Biochemist: The target is GrxC, of the glutaredoxins and related proteins.

Target sequence: MKAVIWTKDNCVFCKQAKSLLESEQIDYEERHIGNGYTREQLLEAVPNARTVPQIFVDEVLVGGFTELKQYLKEKHVN

Starting minibinder: SNVEYMSDDKALEVVQYIIQMGLEQGKSDDEIVMRVVRAVMRRKGGSRRLLRKIEEYYKDFAPDVIELVRRILRLLQ

Predicted complex (target, then binder):
């Protein structure tokens, strides 16, 4: 299982999402807006993004931190 | 005293939480603005440093989020 997470500086939900991925031992690539990536690139990947983070798991958009929690909770139950 | 004190960094996190959860839950802009303004005012209003941190953090978000934040900043100034 491999994730991509779009983040920016000073983002509380970005910190929480990365901590969750790490605690679940999920490898992830961070795409940091303002450090090698742009908001325009995020919008190309997630056209309706209103906030960060935006998280993909195995190339499928999961959403933000709340959606990631639900996704992983459902995976553990099932 | 019992004044709710928090650092500017913590206050920014509270602002992020209220906006993010409000947007995800489909709350009106008016309700989100009110909740943020009340949370910041409980720490004796926004410092100029906090207001700059809020503005800087949201400057590259979607236009509707930027406008929501502008309303908040106007009320806190």

Structural biologist: All structures and binding outcomes here are computed predictions, not measurements.

Biochemist: The first binder mutant has methionine in place of Gln20, which contacts target Phe13 and hydrogen-bonds to Thr51, and alanine in place of Asp60, which salt-bridges target Lys8. What happens?

Structural biologist: The modelled interaction gets much weaker, with no reliable placement of the binder. Losing those polar bonds may be why.

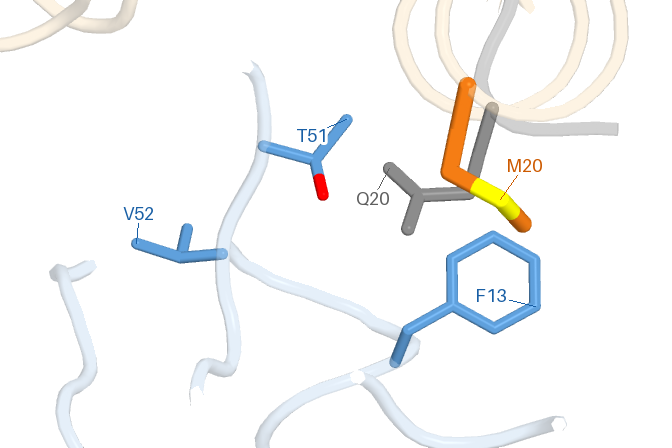
Methionine (orange) in place of binder Gln20 (gray), with target Phe13, Thr51 and Val52 (blue). These views use one predicted model apiece and draw its polar contacts as dashes; the text counts only contacts that most of the models share.

Biochemist: What about leucine in place of Gln16, lysine for Glu56, arginine for Tyr57 and tyrosine for Phe61? Gln16 hydrogen-bonds to the target backbone at Asn10 and Val12; the others touch target Lys8, Glu56 only marginally.

Structural biologist: Predicted affinity is far lower, and the binding mode is uncertain. The added positive charges might repel Lys8.

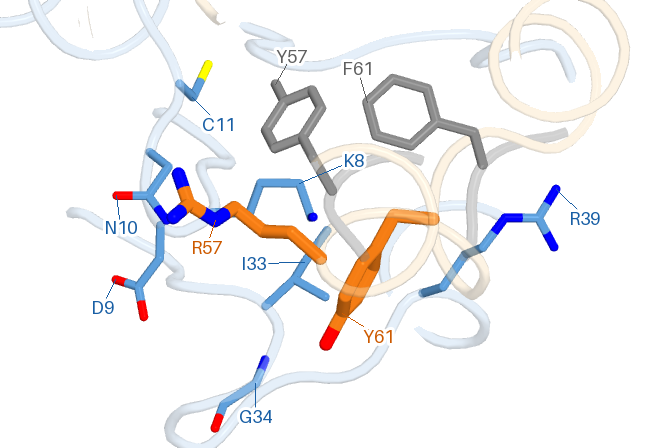
Binder Tyr61 and Arg57, overlaid on the earlier pose, near target Lys8 and Asn10.

Biochemist: And leucine in place of Gln20, target Thr51's partner, with aspartate for Pro63, which lacks steady contacts?

Structural biologist: That is predicted to destabilize the complex greatly. No dependable pose emerges, though leucine's side chain cannot replace glutamine's hydrogen bond.

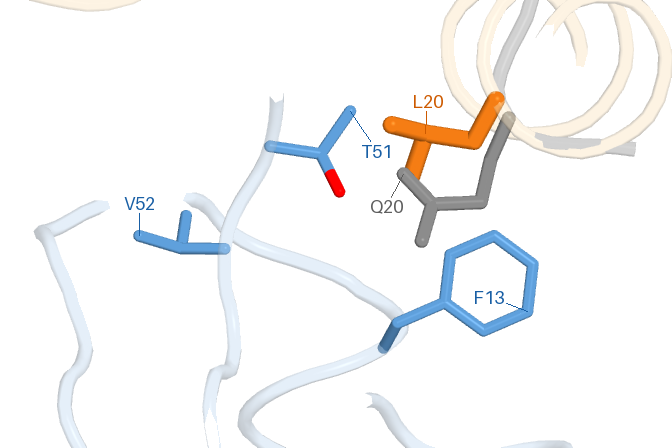
Leucine at binder position 20, overlaid on the earlier pose, beside target Phe13 and Thr51.

Biochemist: Binder Glu13 salt-bridges target Lys15, and binder Tyr17 rests against target Phe13. Suppose leucine replaces both?

Structural biologist: Predicted affinity drops sharply, leaving the arrangement unresolved. Plain hydrophobic bulk may substitute poorly for a charge pair and an aromatic contact.

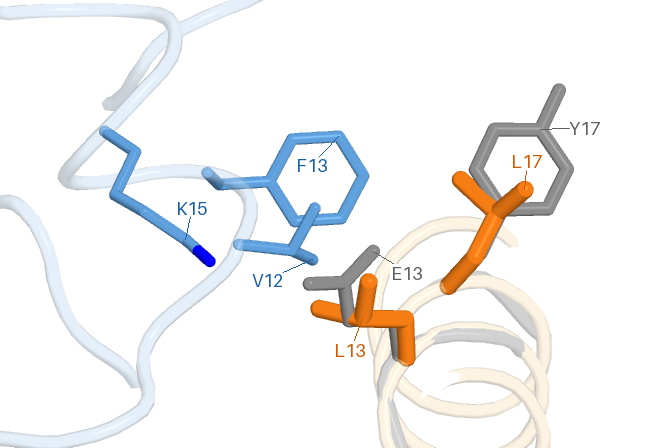
Leucines at binder positions 13 and 17, overlaid on the earlier pose, near target Phe13 and Lys15.

Biochemist: How about methionine in place of Tyr57, which lies against target Lys8, Asn10 and Cys11, and serine for Phe61, which meets target Lys8 and Thr51?

Structural biologist: The modelled interaction is far weaker, without a trustworthy pose. Removing both rings probably costs packing around Lys8.

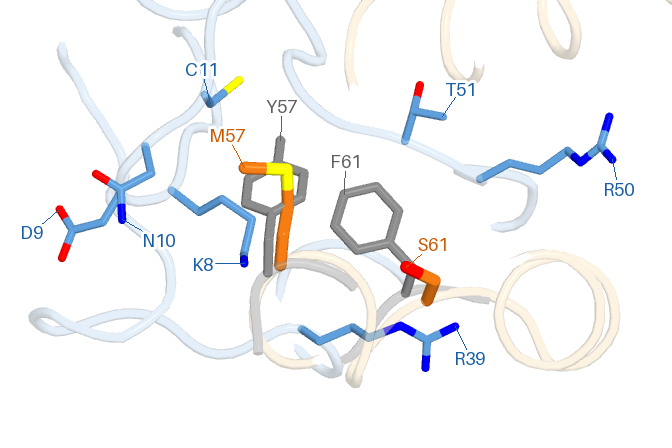
Binder Met57 and Ser61, overlaid on the earlier pose, near target Lys8, Cys11 and Thr51.

Biochemist: Take isoleucine in place of Gln16, phenylalanine for Tyr17, alanine for Tyr57 and tyrosine for Phe61. The originals touch target Val12, Phe13, Cys11 and Thr51, respectively.

Structural biologist: Much lower predicted affinity, and no clear docking. Losing Gln16's hydrogen bonds or Tyr57's bulk could each contribute.

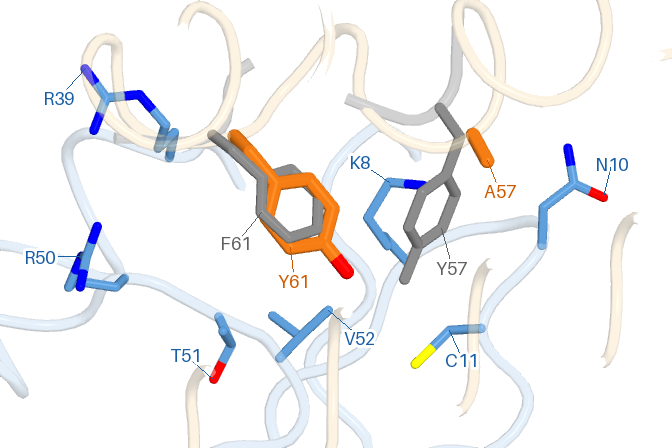
Tyrosine at binder position 61 and alanine at 57, with target Lys8, Cys11 and Thr51.

Biochemist: What of isoleucine in place of Gln20, proline for Glu24, histidine for Tyr57 and arginine for Asp64? Those currently bond to target Thr51, Thr66, Lys8 and Arg50, respectively.

Structural biologist: They are predicted to destabilize the complex severely. The geometry is unsettled, but proline may disturb the first helix, and arginine may repel Arg50.

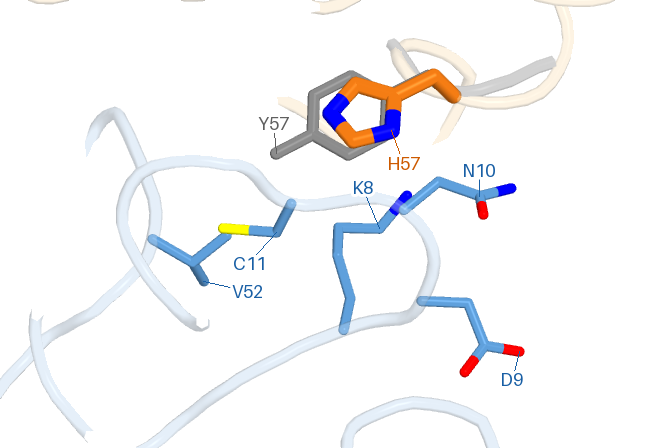
Histidine at binder position 57, overlaid on the earlier pose, near target Lys8 and Cys11.

Biochemist: And aspartate in place of Glu56, which grazes target Lys8, with phenylalanine for Tyr57, beside target Lys8, Asn10 and Cys11?

Structural biologist: The modelled interaction gets stronger, making this the current lead. Asp56 still only grazes Lys8, while binder Phe57 and Phe61 now both reach target Val52. Dropping the hydroxyl plausibly lets the ring settle against that nonpolar side chain, though the edits aren't separated.

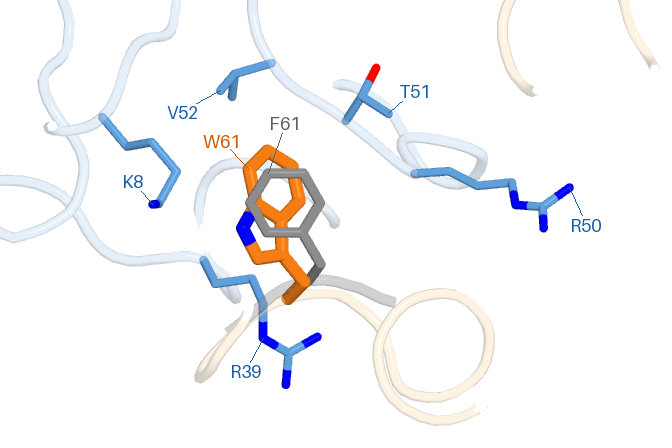
Phenylalanine at binder position 57 and aspartate at 56, with target Lys8, Cys11 and Val52.

Biochemist: Before building on that, consider a mutant of the starting design that precedes it: tryptophan in place of both Gln16, beside target Asn10 and Val12, and Phe61, beside target Lys8 and Thr51.

Structural biologist: Predicted affinity is far lower than the starting design's, with no convincing fit. The larger rings may crowd the interface.

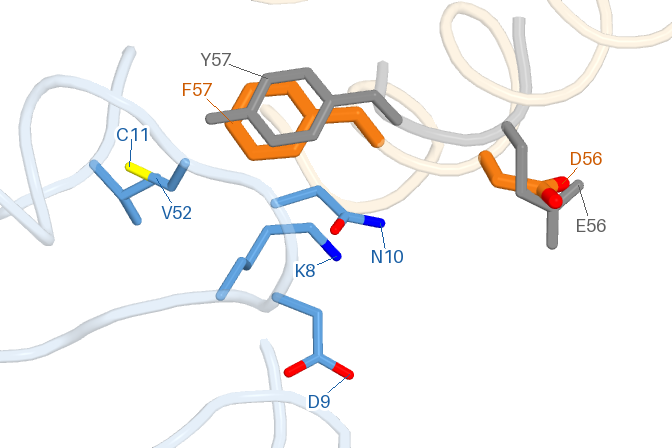
For comparison, the current lead's Phe57 and Asp56 edits, with target Lys8 and Val52.

Biochemist: Carrying Asp56 and Phe57 forward, what about tyrosine in place of Gln20, threonine for Phe57, lysine for Phe61 and glutamine for Ala62? Gln20 contacts target Phe13, both rings meet target Lys8 and Val52, and Ala62 brushes target Arg50.

Structural biologist: The modelled interaction weakens greatly, and placement becomes unreliable. Lysine probably sits badly near the positive Lys8 and Arg50.

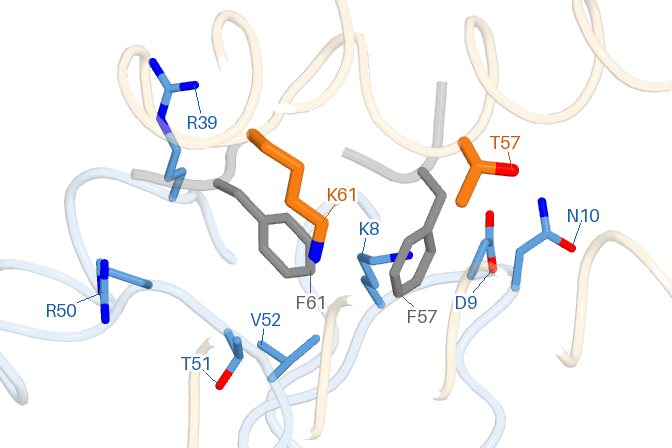
Lysine at binder position 61 and threonine at 57, with target Lys8, Arg50 and Val52.

Biochemist: Next, asparagine in place of Tyr5, aspartate for Glu24, methionine for Phe61 and arginine for binder Glu67. Glu24 hydrogen-bonds to target Thr66, Phe61 contacts target Lys8, Arg50, Thr51 and Val52, and the others lack steady contacts.

Structural biologist: These are predicted to stabilize the complex greatly, so all four enter the current lead. Met61 retains Lys8, Thr51 and Val52, and binder Ala62 gains a backbone-to-backbone hydrogen bond with Arg50. Asp24 keeps the Thr66 bond, still near the like-charged target Glu67. Flexible methionine may let the loop settle closer, but no single edit can be credited.

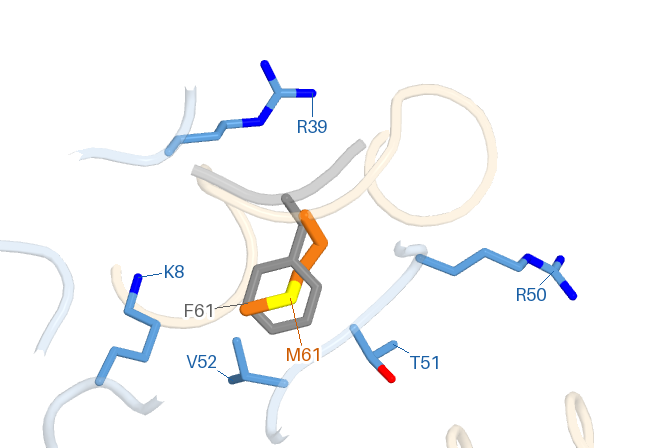
Methionine in place of binder Phe61, with target Lys8, Arg50, Thr51 and Val52.

Biochemist: What about arginine in place of Tyr17, methionine for Leu23, valine for Phe57 and proline for Asp60? Tyr17 meets target Phe13, Leu23 skims target Thr51, and the other two engage target Lys8.

Structural biologist: Predicted affinity is much lower. No pose is dependable, but losing the ring and salt bridge at Lys8 could explain it.

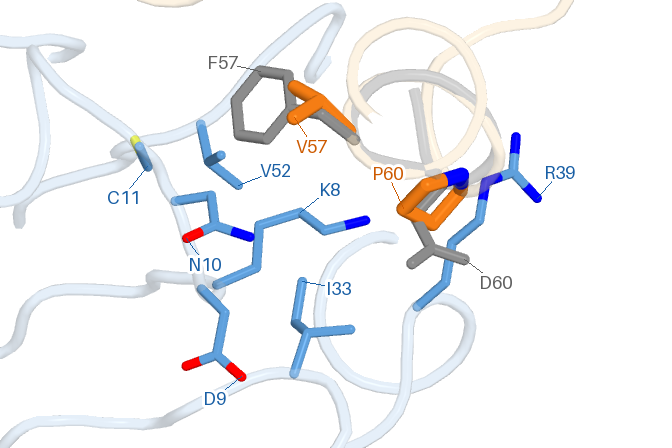
Binder Val57 and Pro60, overlaid on the earlier pose, near target Lys8 and Arg39.

Biochemist: And arginine in place of Tyr17, against target Phe13, with just leucine for Asp56, whose backbone bonds to target Lys8?

Structural biologist: The modelled interaction gets weaker. Arg17 touches target Val12 and Phe13, and Leu56 keeps the backbone bond, so the contacts don't explain the decline.

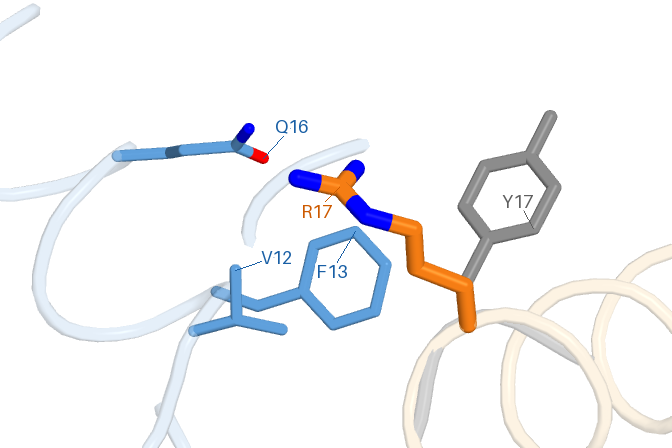
Arginine in place of binder Tyr17, with target Val12 and Phe13.

Biochemist: Suppose arginine in place of Met61, beside target Lys8 and Val52, and leucine for Ala62, against target Arg50?

Structural biologist: A large destabilization is predicted, with no settled orientation. Positive charge and extra bulk probably suit this basic patch poorly.

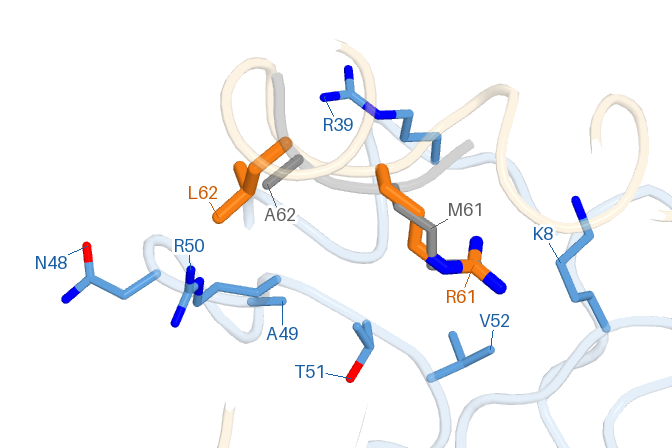
Binder Arg61 and Leu62, overlaid on the earlier pose, near target Lys8, Arg39 and Arg50.

Biochemist: How about valine in place of Gln16, which bonds to the target backbone, and glycine for Met61, which covers target Thr51 and Val52?

Structural biologist: Predicted affinity falls steeply, and the pose is indeterminate. Presumably both the hydrogen bonds and the packing are missed.

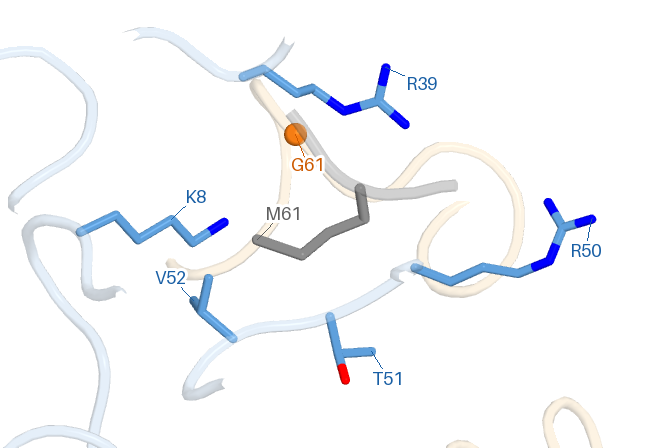
Glycine in place of binder Met61, with target Lys8, Thr51 and Val52.

Biochemist: What if tyrosine returns in place of Phe57 and phenylalanine in place of Met61? Both current residues touch target Lys8 and Val52.

Structural biologist: The modelled interaction gets much weaker. Position 57 loses Val52 and binder Asp56 loses its backbone bond to Lys8, although binder Glu13 gains a salt bridge with target Lys15. This suggests that Phe57, Met61 or both contribute to the earlier gains.

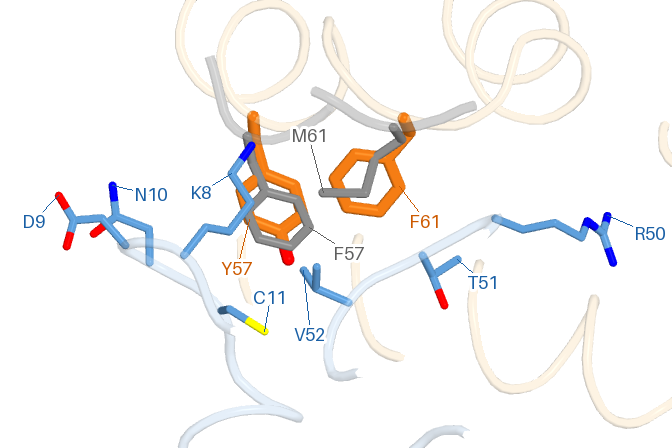
Tyrosine at binder position 57 and phenylalanine at 61, with target Lys8, Cys11 and Val52.

Biochemist: Consider phenylalanine in place of Leu12, methionine for Glu13, alanine for Gln20 and leucine for Pro63. Glu13 contacts target Val12, Gln20 bonds to target Thr51, and the others make only glancing contact.

Structural biologist: Predicted affinity is far lower. Ala20 still meets target Phe13 but loses the Thr51 bond, and binder Asp24 and Asp56 lose their hydrogen bonds too. Gln20 may help position the binder, since every mutant replacing it fares badly, though always alongside other edits.

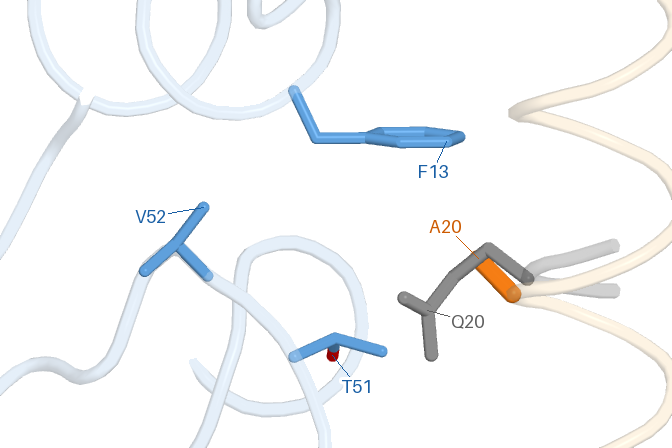
Alanine in place of binder Gln20, with target Phe13 and Thr51.

Biochemist: And leucine in place of Glu13, alanine for Gln16, glutamate for Phe57 and tyrosine for Asp60? The first two touch target Val12, the others target Lys8.

Structural biologist: That is predicted to destabilize the complex greatly. The binder shifts: Glu57 bonds to Val12's backbone and Tyr60 reaches target Ile33, but the Lys8 salt bridge and the bonds to target Thr51 and Thr66 disappear. The new contacts apparently cannot compensate.

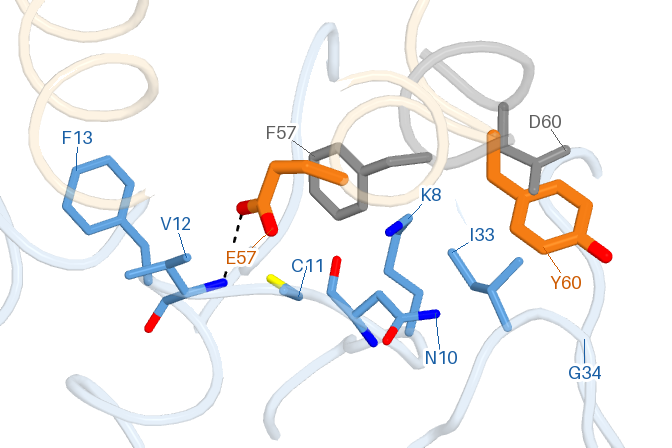
Glutamate at binder position 57 and tyrosine at 60, with target Lys8, Val12 and Ile33.

Biochemist: Which design comes out best overall?

Structural biologist: The one carrying Asn5, Asp24, Asp56, Phe57, Met61 and Arg67, with far higher predicted affinity than the start: SNVENMSDDKALEVVQYIIQMGLDQGKSDDEIVMRVVRAVMRRKGGSRRLLRKIEDFYKDMAPDVIRLVRRILRLLQ

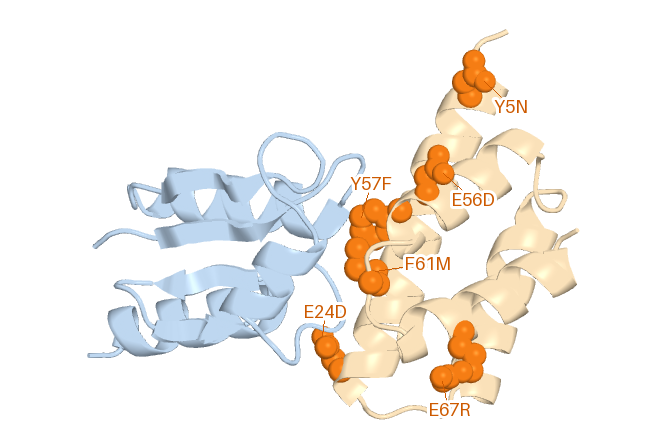
The final complex, with the target pale blue, the binder pale orange and changed side chains as orange spheres.

Biochemist: So what does this target want from a binder?

Structural biologist: The predictions favor nonpolar packing around target Lys8 and Val52, from phenylalanine at binder position 57 and methionine at 61. Nearby, they favor aspartates at 60 and 64 to pair with target Lys8 and Arg50, and a small residue at 62 whose backbone can reach Arg50. On the first helix, they favor hydrogen-bonding glutamines at 16 and 20, tyrosine at 17 against target Phe13, and a partner for target Thr66 at 24.

They argue against positive charge or small side chains at 57 and 61, and against trading the polar anchors for hydrophobic ones. Because every mutant combines edits, each single-position preference remains an inference.